# Designing a minibinder against 7-cyano-7-deazaguanine reductase

This site poses a mixed chemical problem. An exposed β-strand offers backbone groups that need hydrogen-bond partners, while the neighboring helix and loops present hydrophobic side chains interspersed with charges. A binder has to cover the greasy parts without stranding the polar ones.

The target is NADPH-dependent 7-cyano-7-deazaguanine reductase from unclassified Elusimicrobiota, possibly just one domain of it. All structures and outcomes here are computed, not measured.

Target sequence: MTNDEKSKLSRKGLDVRLPEMDVFPNLFPGYRVTLSVPEYTSLCPKTGQPDFGTLTLAYVPGRWCVELKSFKLYIHAYRNVGISYENAVNRVLRDFVRACRPKWACLKGEFTPRGGIRSVVEAESGRRPKGFTRRSEVL

Starting 68-residue binder: MRRRRYDDERANRILEALLMPEDPGSPESIELRIKGMEEAKRRGLMGFILRYRFEDGTYIDVIIEELD

Modelled complex:
């Protein structure tokens, strides 16, 4: 694989045009929102075969909360995108932070095993609030 | 079909899984989030869950938790 081919593959999916995420005003301080997207799908950047996983996004709102229909459409668009697990999690978080401007956000992707290997990718933006429990419980 | 029920043990921590209106950005959806937090506080719960179900049968669970 040439240096040009490696560079193109390493960036695949980062610049594909995707639907915009909308936001609405946050009216409360002092809470966390966790969004669970159990049916994430994208395409393997090398083979074009589908990758499957669950995305879990947690954030502490600043001025804005993400509008869920636009968020779902944004995530759904990845079904047609060739992108690595690492790039997908990082792009979703970056695009979310740009749209929503949270005080803090964390995105975890848990992907269906391939070749006996289970991949978990985590990315975080902002200063982690004190008092967070790390265990996710259905409240 | 309007919502999903949780078992009794989980209900001690969660008000109820409520189905959001079809337009989650609407004033109705915003008011639902406000009422959910107020109700959770009244009952001494840590937070609540909203489930938004889309036309294609997929869903997003929104878990809202008060920070300490």
């Amino acid at each position: 694989m040439t240096n040009d081919e490696k560079s193109k593959l390493s960036r695949k999916g980062l610049d594909v045009r995707l639907p915009e995420m909308d936001v609405f005003p946050n009216l409360f301080p002092g809470y966390r929102v966790t969004l669970s997207v159990p049916e994430y799908t994208s395409l393997c950047p090398k083979t074009g075969q589908p990758d499957f996983g669950t995305l879990t996004l947690a954030y502490v709102p600043g001025r804005w909360c993400v509008e869920l229909k636009s968020f779902k459409l944004y995530i759904h668009a990845y079904r047609n995108v060739g992108i690595s697990y690492e790039n997908a999690v990082n792009r979703v978080l970056r695009d979310f932070v740009r749209a929503c401007r949270p005080k803090w956000a964390c995105l975890k992707g848990e992907f269906t095993p391939r070749g006996g290997i289970r991949s978990v990718v985590e990315a975080e933006s902002g200063r982690r609030p004190k008092g967070f429990t790390r265990r996710s419980e259905v409240l | 079909m309007r919502r999903r029920r949780y078992d009794d043990e989980r209900a001690n921590r969660i008000l109820e899984a409520l189905l959001m209106p079809e337009d989650p950005g609407s004033p109705e959806s915003i008011e639902l989030r406000i009422k959910g937090m107020e109700e959770a506080k009244r009952r001494g719960l840590m937070g609540f869950i909203l489930r938004y179900r889309f036309e294609d049968g997929t869903y997003i669970d929104v878990i809202i938790e008060e920070l300490d």

The binder has two helices and two strands, and its second strand pairs with the target's exposed one. Each round is compared with the parent sequence, meaning the best design so far. Substitutions are always in the binder, and target residues are marked as such.

## The paired strand

Round 1 combines Glu65→Pro in the second strand with Leu67→Ala just beyond it, and is predicted to impair binding. In the parent, Glu65 pairs with target Arg32 through both backbone hydrogen bonding and a salt bridge, while Leu67 rests against target Gly30, Tyr31, Val60 and Phe132. The variant cannot be placed reliably. Proline lacks a backbone NH and a charge, and alanine covers little surface, so either could be responsible.

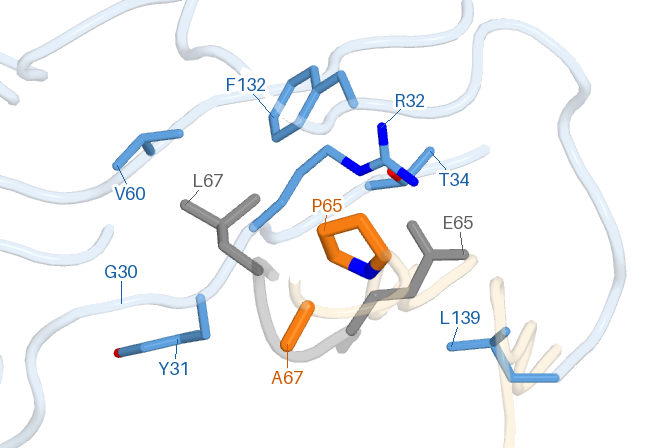
Glu65→Pro and Leu67→Ala near target Tyr31, Arg32 and Phe132, with old side chains gray, new ones orange and target residues blue. Dashes in these pictures mark polar contacts in a single prediction; the text goes by what most predictions agree on, which may be fewer bonds.

Round 2, Asp61→Trp with Val62→Thr, underperforms in silico. Asp61 pairs with the backbone of target Ser36, and Val62 sits against target Leu35 and Leu68. No dependable binding geometry emerges. Threonine may bring an unwelcome hydroxyl to a hydrophobic patch, or tryptophan may be too bulky.

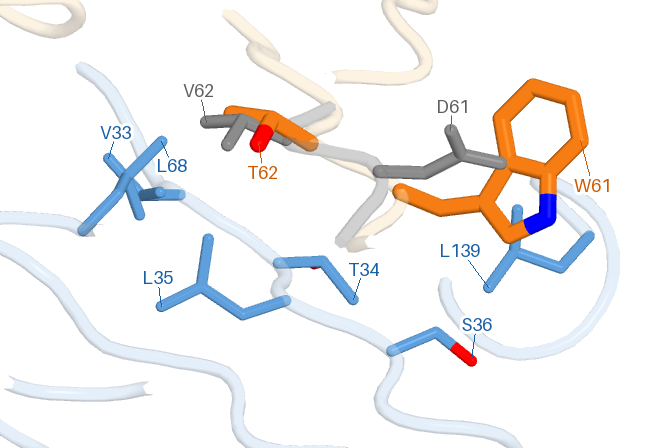
Asp61→Trp and Val62→Thr beside target Leu35, Ser36 and Leu68.

## The connecting loop and first strand

Round 3 tries Ile49→Val, with no appreciable change in predicted binding. Ile49, in the loop before the first strand, touches target Val138. The shorter valine loses that contact, and binder Tyr59 leaves target Pro38, so both contacts appear dispensable. The parent stays.

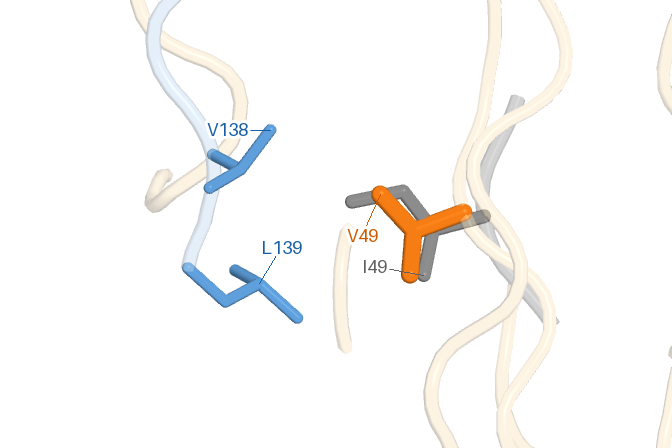
Ile49→Val near target Val138 and Leu139.

Round 4, Phe48→Leu in the same loop, performs on a par with the parent in silico. Phenylalanine only grazes target Leu139 and leucine makes no lasting contact, so there is probably little to lose.

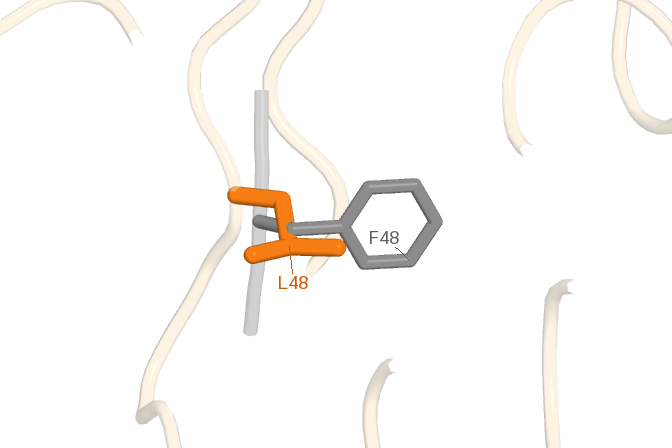
Phe48→Leu, with no target residue near enough to draw.

In round 5, Tyr52→Phe leaves predicted binding essentially unchanged. Either ring at this first-strand position lies against target Leu68, suggesting that the hydroxyl adds little. Tyrosine is retained.

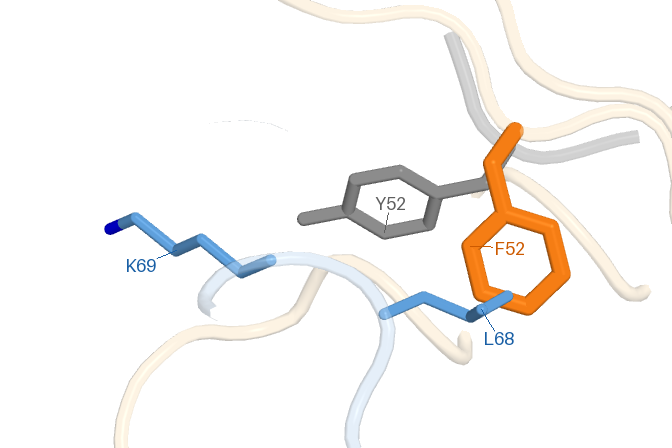
Tyr52→Phe beside target Leu68 and Lys69.

## The helical side and its neighboring strands

Round 6 pairs Met37→Tyr with Glu65→Tyr and is predicted to impair binding. Met37, in the second helix, has no stable target contact at this stage, whereas Glu65 forms the salt bridge to target Arg32 that a neutral tyrosine cannot. That is a plausible cause, but the variant's placement is uncertain and Tyr37 could also interfere.

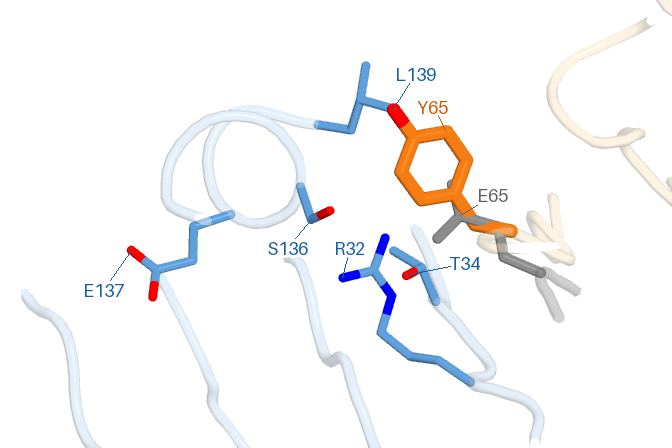
Glu65→Tyr near target Arg32 and Thr34.

Round 7 introduces Pro24→Glu and Ile63→Met, which together outperform the parent in silico. In the loop between the helices, Pro24 touches only target Glu67. Glutamate also reaches target Phe24 and Leu68 and hydrogen-bonds to the Leu68 backbone, at the price of sitting near Glu67's like charge. Met63 keeps the backbone pairing with target Thr34 but gives up isoleucine's side-chain contact.

Elsewhere, binder Phe54 gains target Leu68, while a few second-strand contacts lapse, including Asp61's pairing with target Ser36. This round cannot apportion the credit, and both substitutions enter the parent sequence.

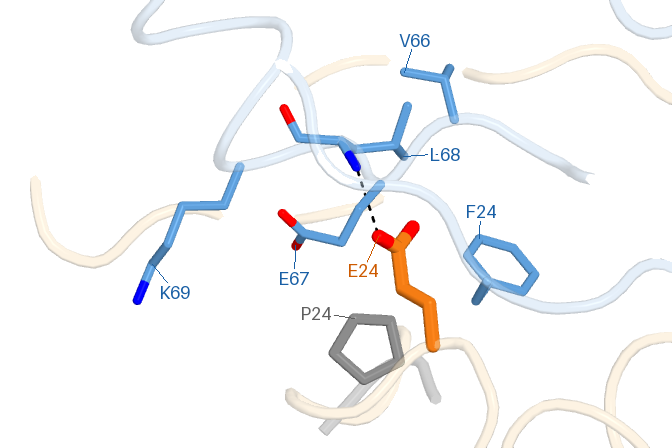
Pro24→Glu beside target Phe24, Glu67 and Leu68.

Round 8, Gly25→Phe with Glu66→Trp, roughly matches the new parent in silico. Where the loop glycine only brushes target Phe24, phenylalanine lies against it and target Glu67. Trp66, like the glutamate it replaces, stays at the margin near target Gly30 and Tyr31. The binder repositions and loses other contacts, including Ile30 with target Leu27, perhaps cancelling the gain. Neither substitution is kept.

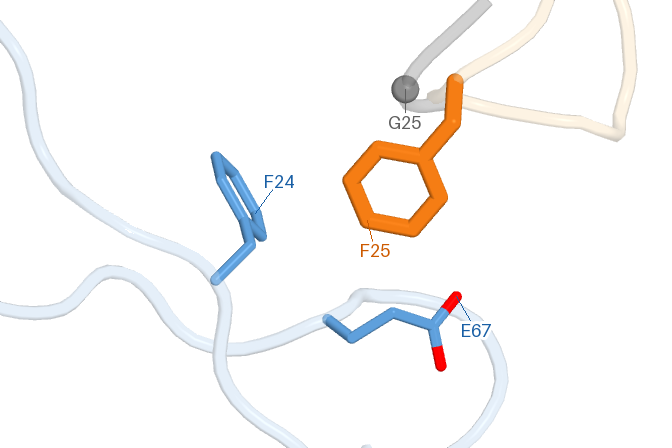
Gly25→Phe next to target Phe24 and Glu67.

Glu24→Asp, in round 9, has little effect on predicted binding and is not adopted. The shorter acid touches only target Glu67, losing the hydrogen bond to target Leu68. The binder resettles and gains contacts such as Ile60 with target Lys72. Glutamate's particular interactions therefore look replaceable.

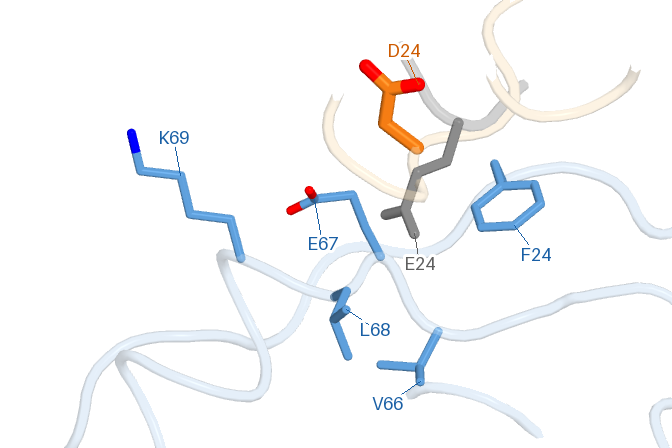
Glu24→Asp near target Phe24, Glu67 and Leu68.

Round 10 tests Phe54→Ile, which is predicted to impair binding. From the first strand, Phe54 spans Leu68, Lys69 and Lys72 on the target helix, and with isoleucine no reliable complex is found. A flat ring can cover both leucine and the hydrocarbon stems of lysines, which a smaller, branched side chain probably cannot.

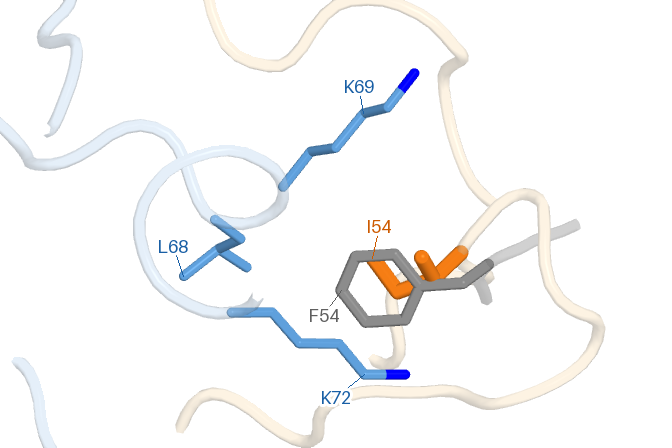
Phe54→Ile against target Leu68, Lys69 and Lys72.

Round 11 makes Arg43→Leu and is predicted to improve binding greatly. Neither side chain at this second-helix position holds a target contact, yet the binder settles differently. Leu19 gains backbone hydrogen bonding with target Leu68, Pro21 meets target Phe24, and Arg33 hydrogen-bonds to the backbone of target Pro25. Glu24 gives up its own bond to target Leu68 and moves away from the like charge of target Glu67.

The effect appears indirect, perhaps through altered packing within the binder, though the contacts do not reveal how. Leu43 joins the parent sequence.

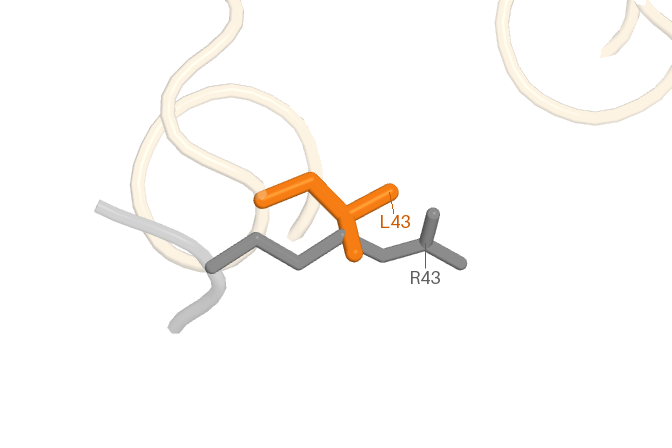
Arg43→Leu, with no target residue within drawing range.

Round 12, the reversion Met63→Ile, underperforms by a wide margin in silico. Both residues pair with the backbone of target Thr34, but the new contacts of Leu19, Pro21 and Arg33 disappear and Glu24 returns to target Glu67. This isolates methionine as important in the present parent. Its flexible, unbranched chain may permit a seating that isoleucine disfavors.

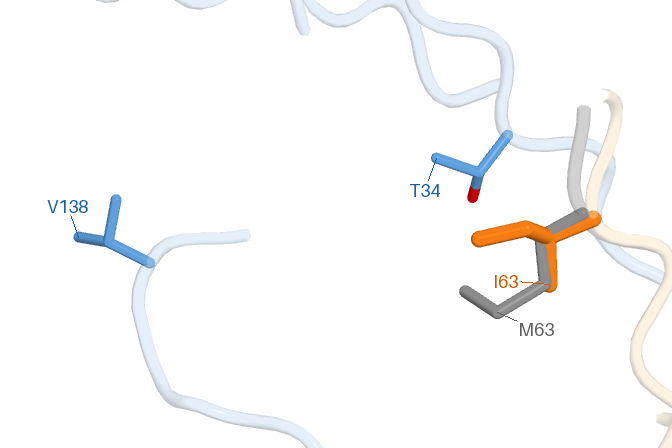
Met63→Ile near target Thr34 and Val138.

With Leu19→Asn in the first helix, round 13 is predicted to impair binding severely. The backbone bond to target Leu68 vanishes, and as the binder moves, Met20 loses target Leu68 and Pro21 loses target Phe24. Asparagine has the same backbone groups, so leucine's hydrophobicity or helix preference presumably holds this segment in position.

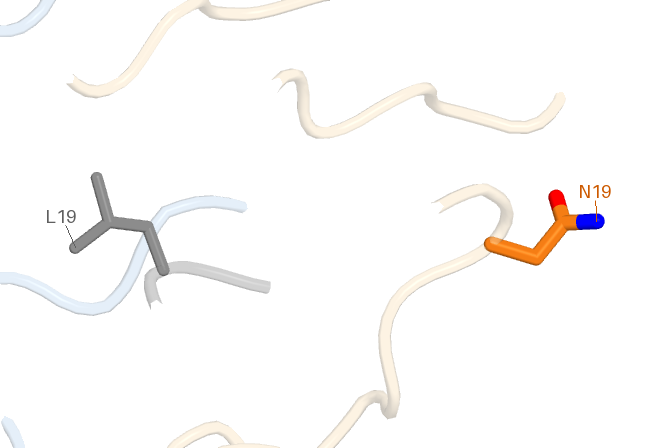
Leu19→Asn, shown without target residues because none is close enough.

## The strand pairing and its flanks

Round 14, Tyr59→Phe, is about level with the parent in silico and is not carried forward. The second-strand ring still lies on target Pro38 and now also touches target Glu39. This hydroxyl, too, seems optional.

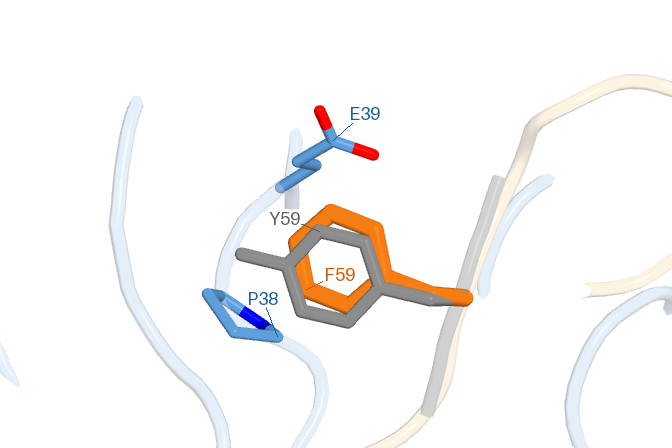
Tyr59→Phe beside target Pro38 and Glu39.

Round 15 combines Met63→Ile with Asp68→Gln and strongly underperforms in silico. The terminal residue only skims target Gly131 in either form. Ile63 keeps its backbone pairing, but Leu19, Met20 and Pro21 disengage and Glu24 again approaches target Glu67. The resemblance to round 12 suggests that isoleucine is enough to explain the loss.

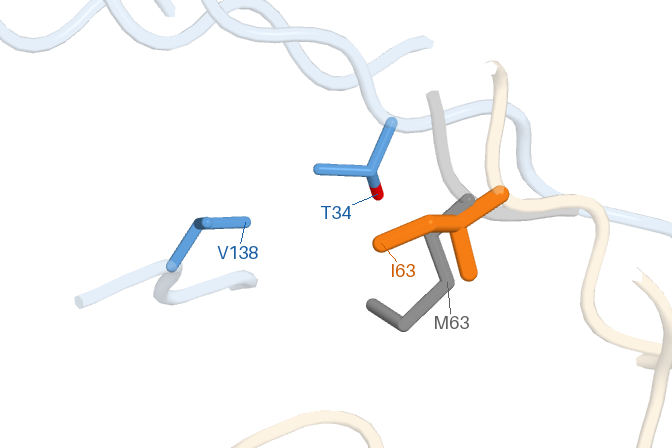
Met63→Ile with target Thr34 and Val138.

In round 16, Ile49→Gln with Ile64→Ala is predicted to impair binding substantially. Ile49, which touches target Leu139 in this parent, gives way to a glutamine with no persistent contact. Ile64 lies against target Tyr31, which alanine hardly reaches, and Leu19's backbone bond is also lost. The earlier tolerance of Val49 points toward Ala64, but polar glutamine is a different test, so the cause remains open.

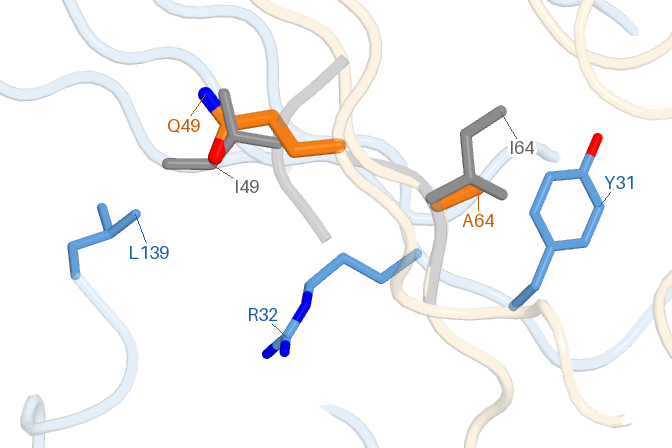
Ile49→Gln and Ile64→Ala near target Tyr31, Arg32 and Leu139.

Arg33→Val and Ile49→Phe, in round 17, underperform heavily in silico. From the second helix, Arg33 lays its long chain against target Phe24 and Leu27 and hydrogen-bonds to target Pro25. Valine does none of this, Phe49 fails to hold target Leu139, and the displaced binder loses its Leu19 and Met20 contacts. Losing arginine's reach is a likely contributor, though it is not isolated.

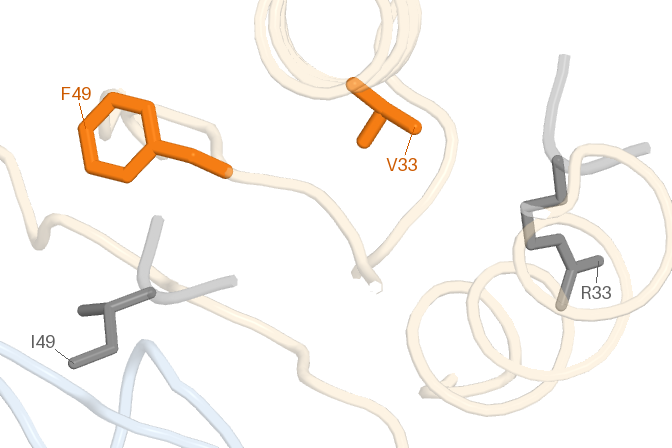
Arg33→Val and Ile49→Phe, with no target residue close enough to show.

Round 18 brings Glu24→Tyr together with Glu65→Tyr, and is predicted to impair binding sharply. In the parent, Glu24 touches target Phe24 and Glu65 pairs with target Arg32. The variant has no trustworthy docked arrangement. Every replacement of Glu65 coincides with such a result, which suggests that the salt bridge matters, but each comes with a second substitution.

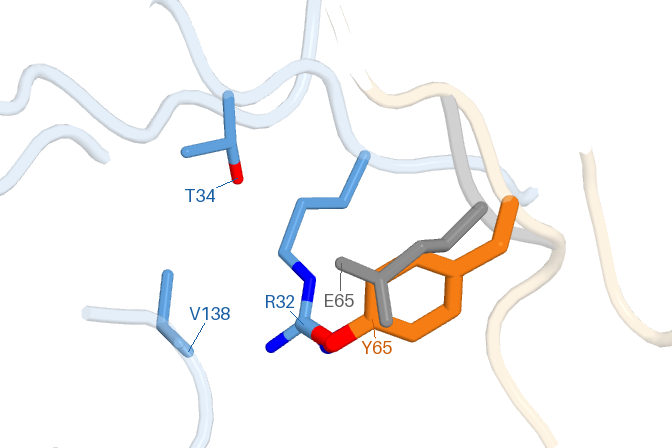
Glu65→Tyr alongside target Arg32, Thr34 and Val138.

Round 19, Arg33→Lys with Asp61→Gly, underperforms the parent by a large margin in silico. Lysine keeps the charge and the contact with target Leu27, but loses target Phe24 and the bond to target Pro25. Gly61 still pairs with target Ser36, yet its neighbors Ile60 and Val62 lose target Val37 and Leu68, respectively. A new backbone bond from Asp68 to target Gly131 does not compensate. The missing guanidinium group, a more flexible strand, or both could explain this.

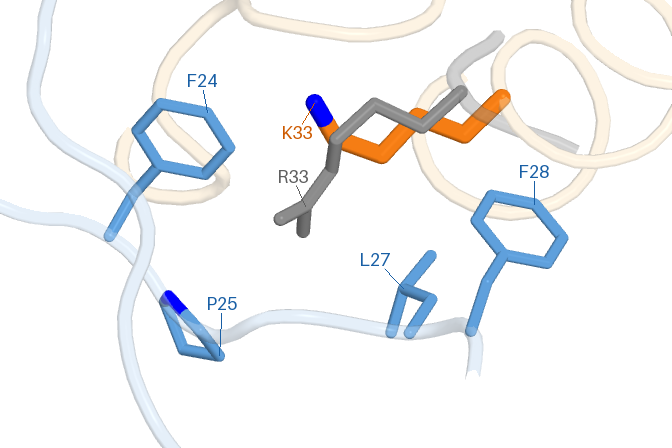
Arg33→Lys near target Phe24, Pro25, Leu27 and Phe28.

## What this target wants

The best design is the round 11 sequence, carrying Pro24→Glu, Arg43→Leu and Ile63→Met. It far outperforms the start in silico, and its interface is modelled with confidence.

Final binder: MRRRRYDDERANRILEALLMPEDEGSPESIELRIKGMEEAKRLGLMGFILRYRFEDGTYIDVMIEELD

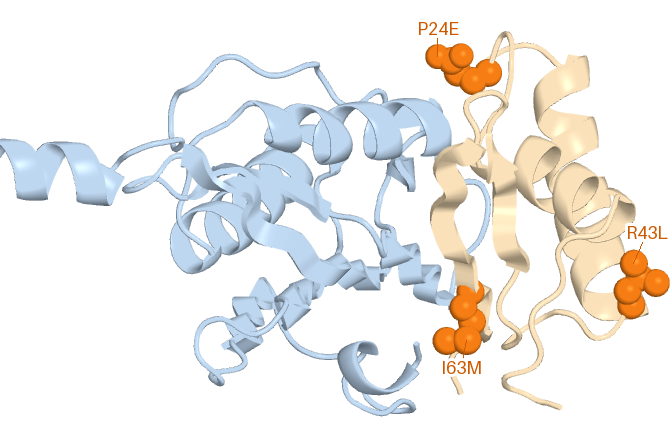
The final complex, with the target pale blue, the binder pale orange and the side chains that differ from the start as orange spheres.

The predictions favor a strand that pairs with the target backbone from Gly30 to Ser36 through binder positions 61, 63, 65 and 67. Hydrophobic residues at 60, 62, 64 and 67 cover target Leu35, Val37, Leu68, Tyr31 and Phe132, and acids at 56 and 65 meet target Lys72 and Arg32. Arg33 supplies both reach and hydrogen bonding at target Phe24 and Pro25. Support for these side chains comes from modelled contacts and combined substitutions.

Single substitutions give firmer evidence for an aromatic ring at 54 against the target helix, methionine at 63, leucine at 19, and leucine at 43, even though that last residue lies off the interface. Conservative changes at 24, 48, 49, 52 and 59 make little predicted difference.

The predictions argue against isoleucine at 54 or 63 and asparagine at 19. More tentatively, they disfavor replacing Arg33 or Glu65, shrinking or adding polarity to the strand's hydrophobic residues, and putting proline or glycine into the paired strand.